Scientist: The target is a four-helix bundle protein, and the site is a mostly helical surface mixing nonpolar and charged side chains.

The target sequence: MRQNDLLIRTFTFGVNCLKFLRILPNDPEGKLIRFQLGKSATSIGANYEESQTGSSKADFKNKVKIALREARESNFWLRVLEKLDGYDSEEFKALLNESNELKNILATIVNNTKL

The starting minibinder, 69 residues long: MTLKEKLKKVVKEFAEEAKEIARDKPIEEASDEEKERLARLYKAIAELMGEELTLEEAKDSFKKMFGLN

A model of the two together, with the target as the first chain:
Amino acid sequence: MRQNDLLIRTFTFGVNCLKFLRILPNDPEGKLIRFQLGKSATSIGANYEESQTGSSKADFKNKVKIALREARESNFWLRVLEKLDGYDSEEFKALLNESNELKNILATIVNNTKL
Amino acid sequence: MTLKEKLKKVVKEFAEEAKEIARDKPIEEASDEEKERLARLYKAIAELMGEELTLEEAKDSFKKMFGLN
Repeated sequence: MRQNDLLIRTFTFGVNCLKFLRILPNDPEGKLIRFQLGKSATSIGANYEESQTGSSKADFKNKVKIALREARESNFWLRVLEKLDGYDSEEFKALLNESNELKNILATIVNNTKL
Repeated sequence: MTLKEKLKKVVKEFAEEAKEIARDKPIEEASDEEKERLARLYKAIAELMGEELTLEEAKDSFKKMFGLN
């Protein structure tokens, strides 16, 4: 596990989602998804970074579980956007793929962290 | 109506309901009936995405989504 790489990767994902979310329209569904995905995407890195400062294995696992939950939610909203019209750019596809990869990486860390 | 059109409609309904509930109070103060309506709409979105959720699972996802306990 390369901790510095994942710190950078989760932070970068959140920033890139915020940049992408600028294009959503200001209708109710666009506002909802902008808010929800913006919150979940940036929370992945926040919780993963917090896991790096914990004093116990249980604290680490708990914070990574929260990051995993945020990655799953980010993936969910990106999959919803994929089903809606107008979201098929290479930028969007990269975010969708990254959300799935981060979800899988974080799930593996949780599974491999035995208490 | 196509699957895509159904999804657009339900996502819009969820967004409008959340907006209306939060118009004059924090979403955290939503009534149990308001929370259940949102959870049912969230469940409907998830089912259109090919996921099966119980209402209880949808309520849990909804609580986390809006910062509720």

How do they meet?

Colleague: Binder helix 1 lies along target P28, L32 and L84, helix 2 covers target F76, and helix 3 reaches target Q36 and R69. All structures and binding effects here are predicted by computation, not measured. Each round is compared with the reference, the best design so far.

Scientist: What does K19E do in binder helix 1?

Colleague: It is predicted to boost binding and becomes the reference. The lysine has no stable partner, whereas glutamate forms a salt bridge with target K31. Opposite charges probably explain the gain.

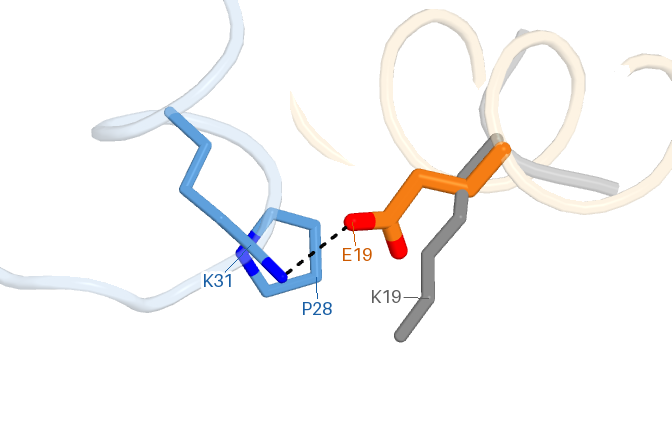
K19E near target P28 and K31, with the old side chain gray, the new one orange and target residues blue. The close-ups each come from a single predicted structure, whose polar contacts are dashed; the discussion ignores those that don't recur across predictions.

Scientist: And Y42F, in helix 2?

Colleague: That gives a better predicted binder and is kept. Both rings rest against target F76 and W77, so the contacts show no cause. Perhaps this aromatic patch accommodates tyrosine's polar hydroxyl poorly.

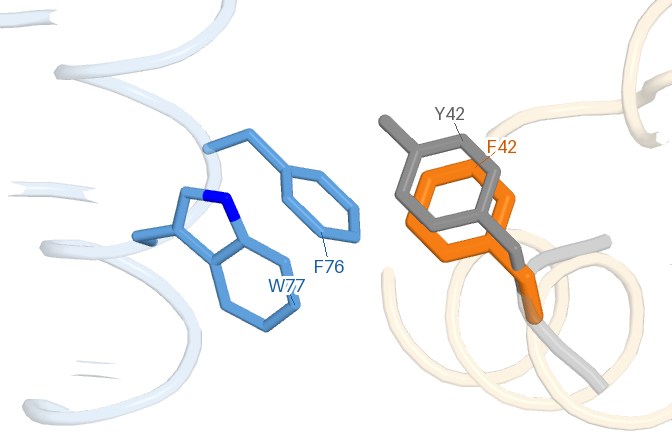
Y42F beside target F76 and W77.

Scientist: What about E19D+A46L+E51Y?

Colleague: It is predicted to diminish binding, so the reference stands. The shorter D19 hardly reaches target K31, and loop residue Y51 trades a salt bridge with target R79 for a hydrogen bond. L46 meets target F76 more fully, but binder I45 loses it. The lost charge pairs may matter, though no mutation is isolated.

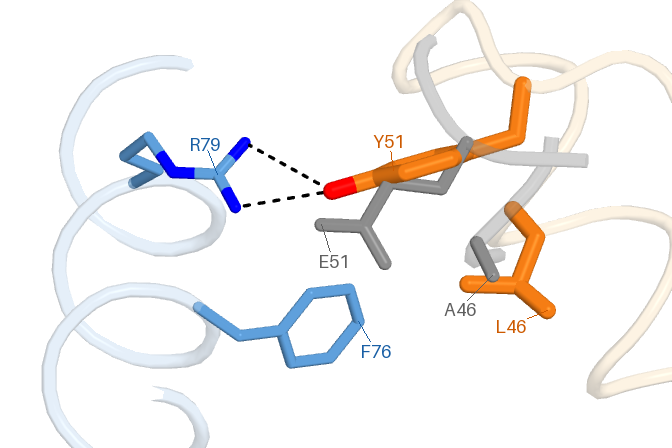
E51Y and A46L with target F76 and R79.

Scientist: How does K12R fare in helix 1?

Colleague: Predicted binding is essentially unchanged, and the reference keeps lysine. Either positive side chain lies against target E29, although binder K8 loses its salt bridge to target D85.

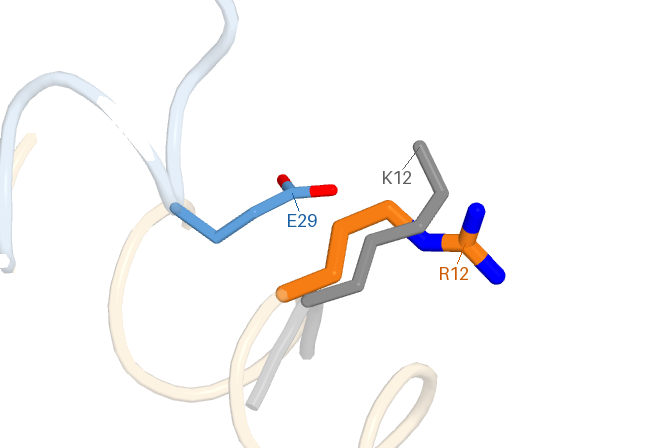
K12R beside target E29.

Scientist: What happens with K8E+I45A+E51D?

Colleague: It is a far poorer predicted binder and is dropped. No reliable pose emerges, so only the old contacts offer clues. K8E puts a negative charge where lysine pairs with target D85, I45A trims a side chain covering target F76, and E51D shortens the partner of target R79. Any could contribute.

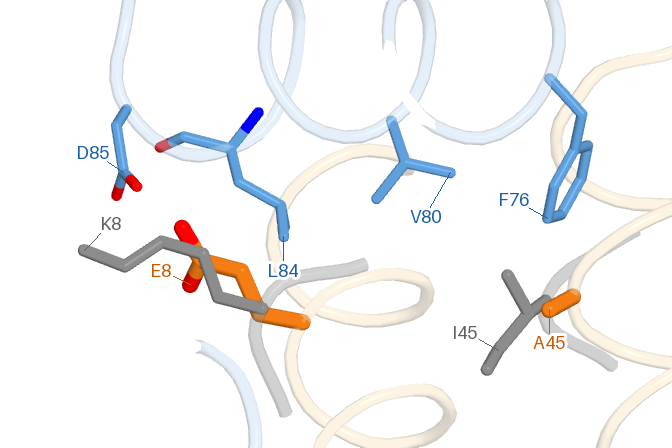
K8E and I45A with target F76, V80, L84 and D85.

Scientist: And I21L, in helix 1?

Colleague: This mutation is predicted to boost binding and joins the reference. Neither side chain touches the target consistently. Binder K4 gains contact with target D85, but the cause remains unclear.

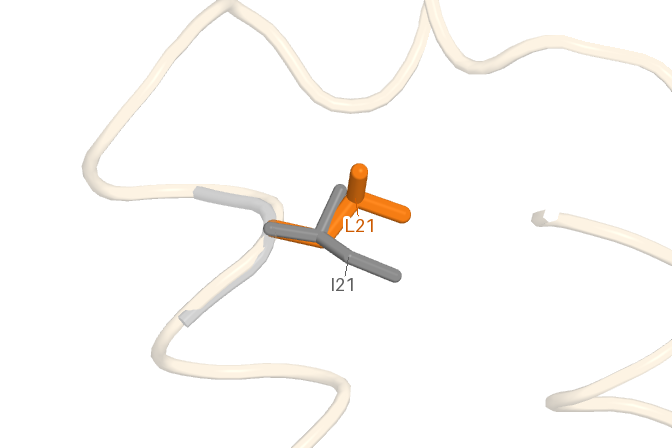
I21L, with no target residue close enough to draw.

Scientist: What comes of K8Q+A46L+E51T?

Colleague: A much poorer predicted binder, which is set aside. Q8 still meets target L84, but T51 gives up target F76 and the R79 salt bridge. As in the earlier round with A46L, leucine reaches F76 while binder I45 loses it and binder F42 loses target W77. Crowding is plausible, though inseparable from the other changes.

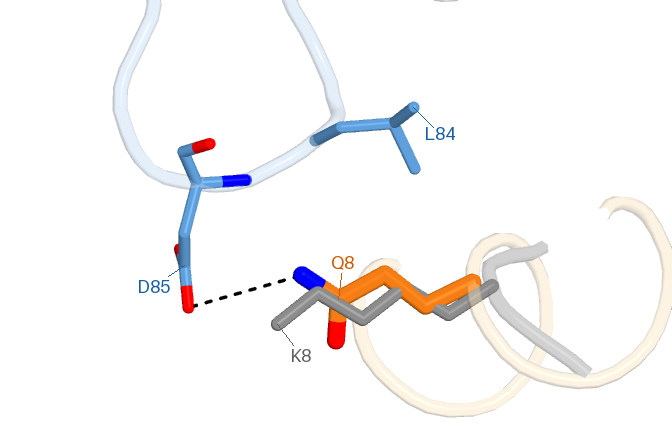
K8Q near target L84 and D85.

Scientist: What about F42D, in helix 2?

Colleague: It is predicted to diminish binding sharply, so phenylalanine stays. The pose becomes uncertain. Aspartate presumably cannot replace a ring against target F76 and W77, and burying its charge would be costly.

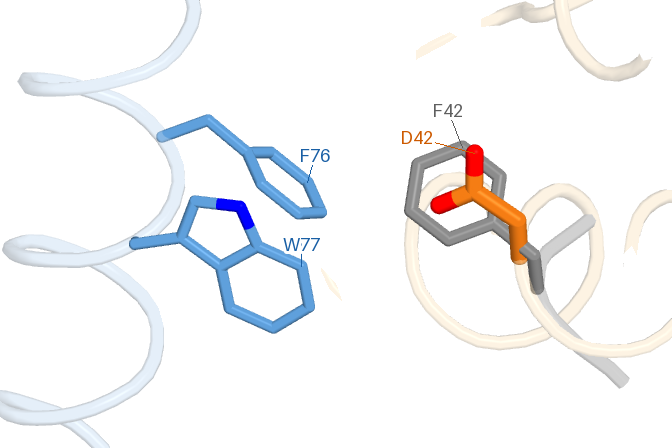
F42D beside target F76 and W77.

Scientist: And K8I+E16V+F42Y?

Colleague: That is a poorer predicted binder and is not kept. I8 still touches target L84, V16 target P28, and Y42 both target rings, while binder E51 slips off target F76. The restored hydroxyl is a suspect given the Y42F round, but this combination cannot assign blame.

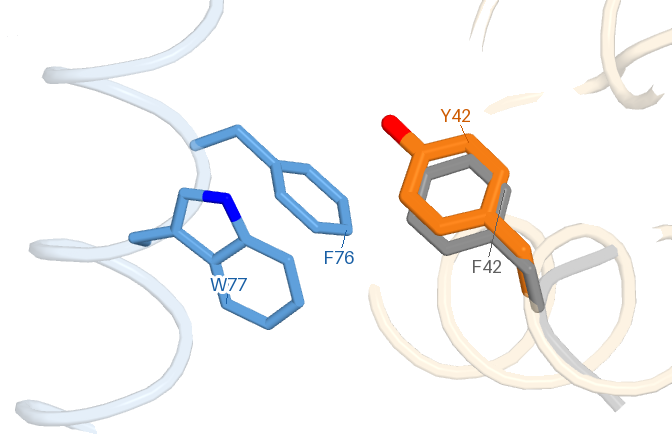
F42Y with target F76 and W77.

Scientist: What does M65Y do in helix 3?

Colleague: It is predicted to diminish binding greatly, and the reference holds. Methionine nestles against target Q36 and W77, with backbone hydrogen bonds to target Q36 and K39. Tyrosine lacks those bonds and lies against target L32, F35 and Q36. The rigid ring probably cannot fit where the flexible chain does.

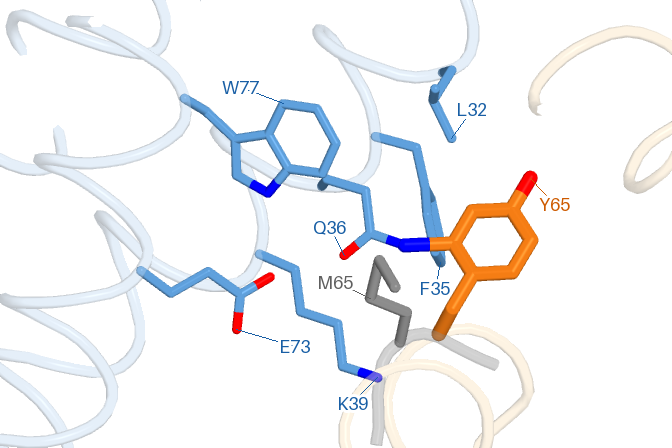
M65Y among target L32, F35, Q36, K39, E73 and W77.

Scientist: And E51N, in the loop after helix 2?

Colleague: The result is a poorer predicted binder, so glutamate stays. The shorter, neutral asparagine only grazes target F76 and R79, and the salt bridge disappears. This single mutation suggests that charge, reach or both matter here.

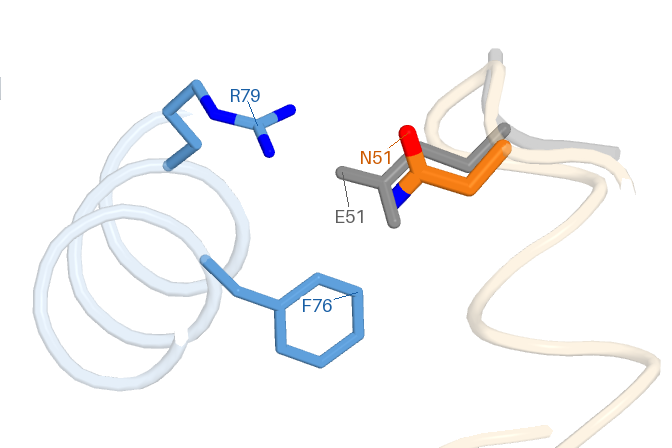
E51N near target F76 and R79.

Scientist: How about V10A+K12R+K64N, across helices 1 and 3?

Colleague: Together they are predicted to boost binding, and all enter the reference. A10, like valine, has no lasting target contact. R12 now forms salt bridges with target D27 and E29. N64 gives up lysine's bridges to target E70 and E73, but removes a positive charge beside target R69 and hydrogen bonds to R69 and E73, with a backbone hydrogen bond to target K39. Relieved repulsion may help. Still, K12R alone makes little difference earlier, and no single mutation can take the credit.

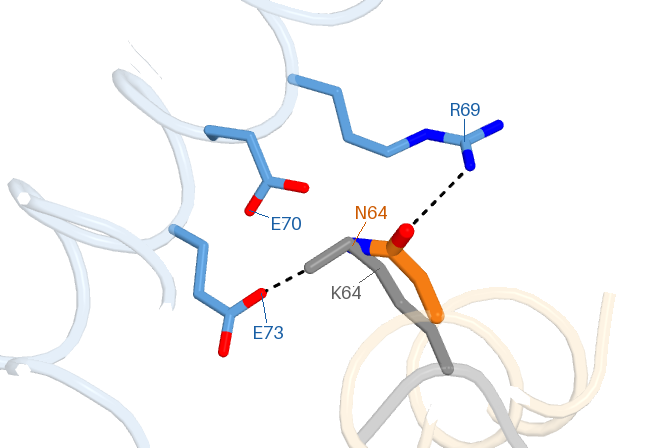
K64N with target R69, E70 and E73.

Scientist: What does M49L do in helix 2?

Colleague: It makes a poorer predicted binder and is dropped. Methionine spans target F76, R79, V80 and K83, while leucine holds only F76 and V80. The branched chain seems to lack the reach, and binder F42 and E51 also lose contacts.

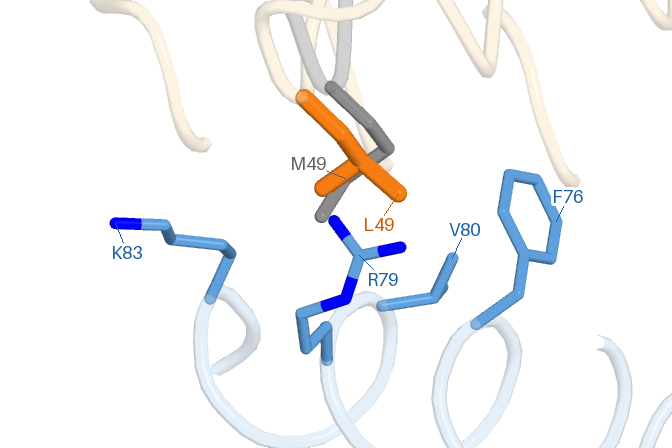
M49L against target F76, R79, V80 and K83.

Scientist: And L68S, in the binder's tail?

Colleague: It is predicted to diminish binding, so leucine remains. Neither residue engages the target steadily, and the contacts leave this loss unexplained.

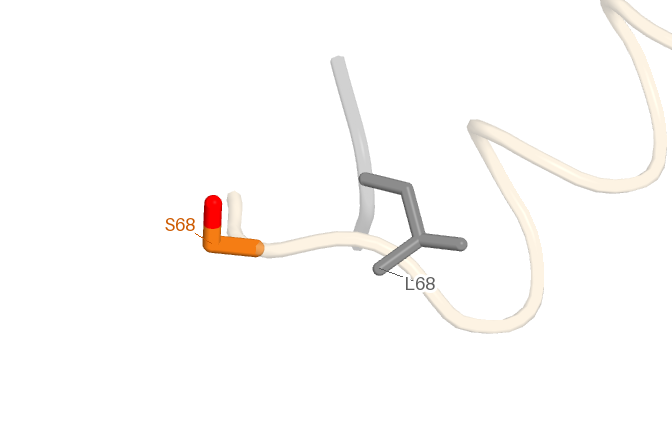
L68S, with the old binder laid onto the new pose and no target residue close enough to draw.

Scientist: What about D32E, in helix 2?

Colleague: Predicted binding stays about level, and the reference keeps aspartate. The charge is the same, and neither acid has a regular target partner.

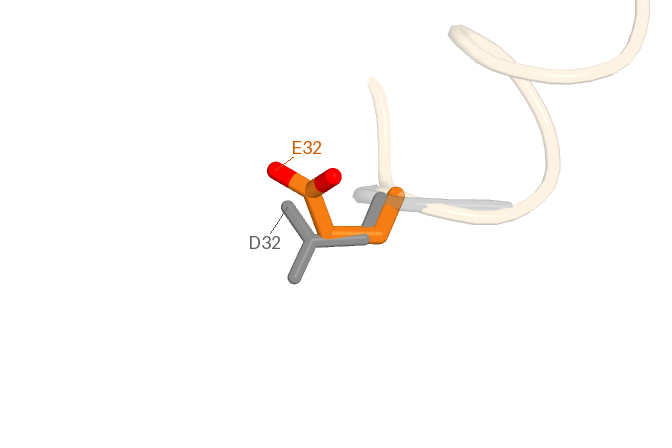
D32E, with no target residue near enough to show.

Scientist: And the combination D32E+M49L+L68S?

Colleague: It is a far poorer predicted binder and is discarded. L49 loses target K83 and binder E51 loses target F76, while E32 and S68 make no stable contact. The separate costs of M49L and L68S plausibly accumulate.

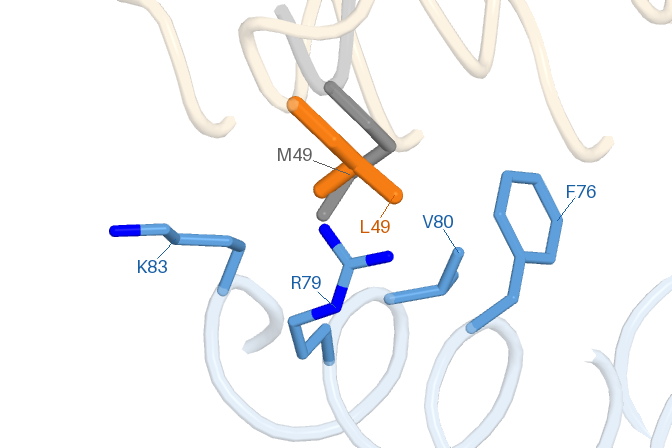
M49L with target F76, R79, V80 and K83.

Scientist: How does N64E+M65Y+N69Q fare?

Colleague: It is predicted to diminish binding severely, leaving the reference unchanged. E64 forms a salt bridge with target R69 but loses asparagine's hydrogen bonds, and sits near the target's acidic E70 and E73. Y65 again meets target F35, and binder Q69 loses a faint contact with target R69. M65Y probably contributes, given its result alone.

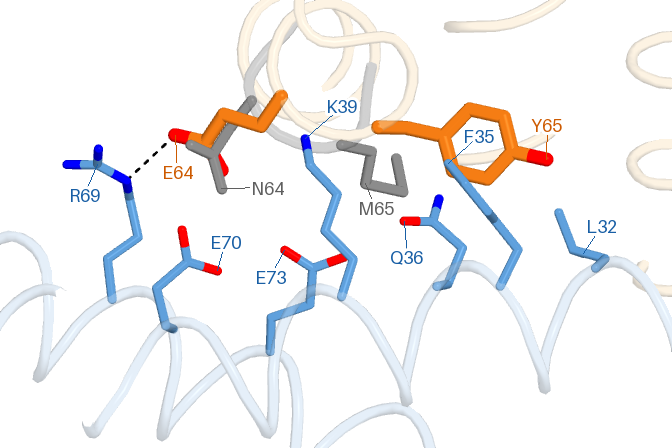
M65Y and N64E with target F35, Q36, R69, E70 and E73 among the residues drawn.

Scientist: Which design is best overall?

Colleague: The one carrying V10A+K12R+K19E+I21L+Y42F+K64N, a far better predicted binder than the start, with a confidently modelled interface.

Its sequence: MTLKEKLKKAVREFAEEAEELARDKPIEEASDEEKERLARLFKAIAELMGEELTLEEAKDSFKNMFGLN

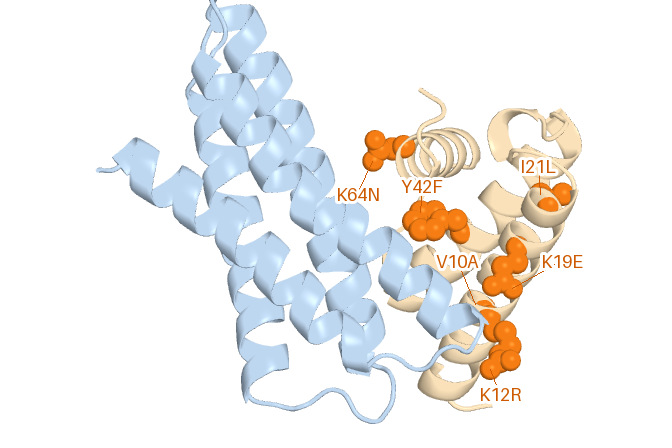
The final complex, with the target pale blue, the binder pale orange and side chains that differ from the start as orange spheres.

Scientist: So what does this target want from a binder?

Colleague: The predictions favor a nonpolar center, with binder F42 against target F76 and W77, binder I45 and a small A46 beside F76, and flexible methionines at binder positions 49 and 65. Binder L7, F14 and A15 add nonpolar contacts, though no round varies them.

Around that center, they favor matched polar partners: binder E19 with target K31, binder E51 with target R79 and, as part of a combination, binder R12 with target D27 and E29 and a neutral binder N64 with target R69 and E73. Leucines at binder positions 21 and 68 are preferred for reasons the contacts do not reveal.

They disfavor an acid or a ring hydroxyl at binder position 42, branched leucine at 49, bulky tyrosine at 65, and giving up the glutamate at 51.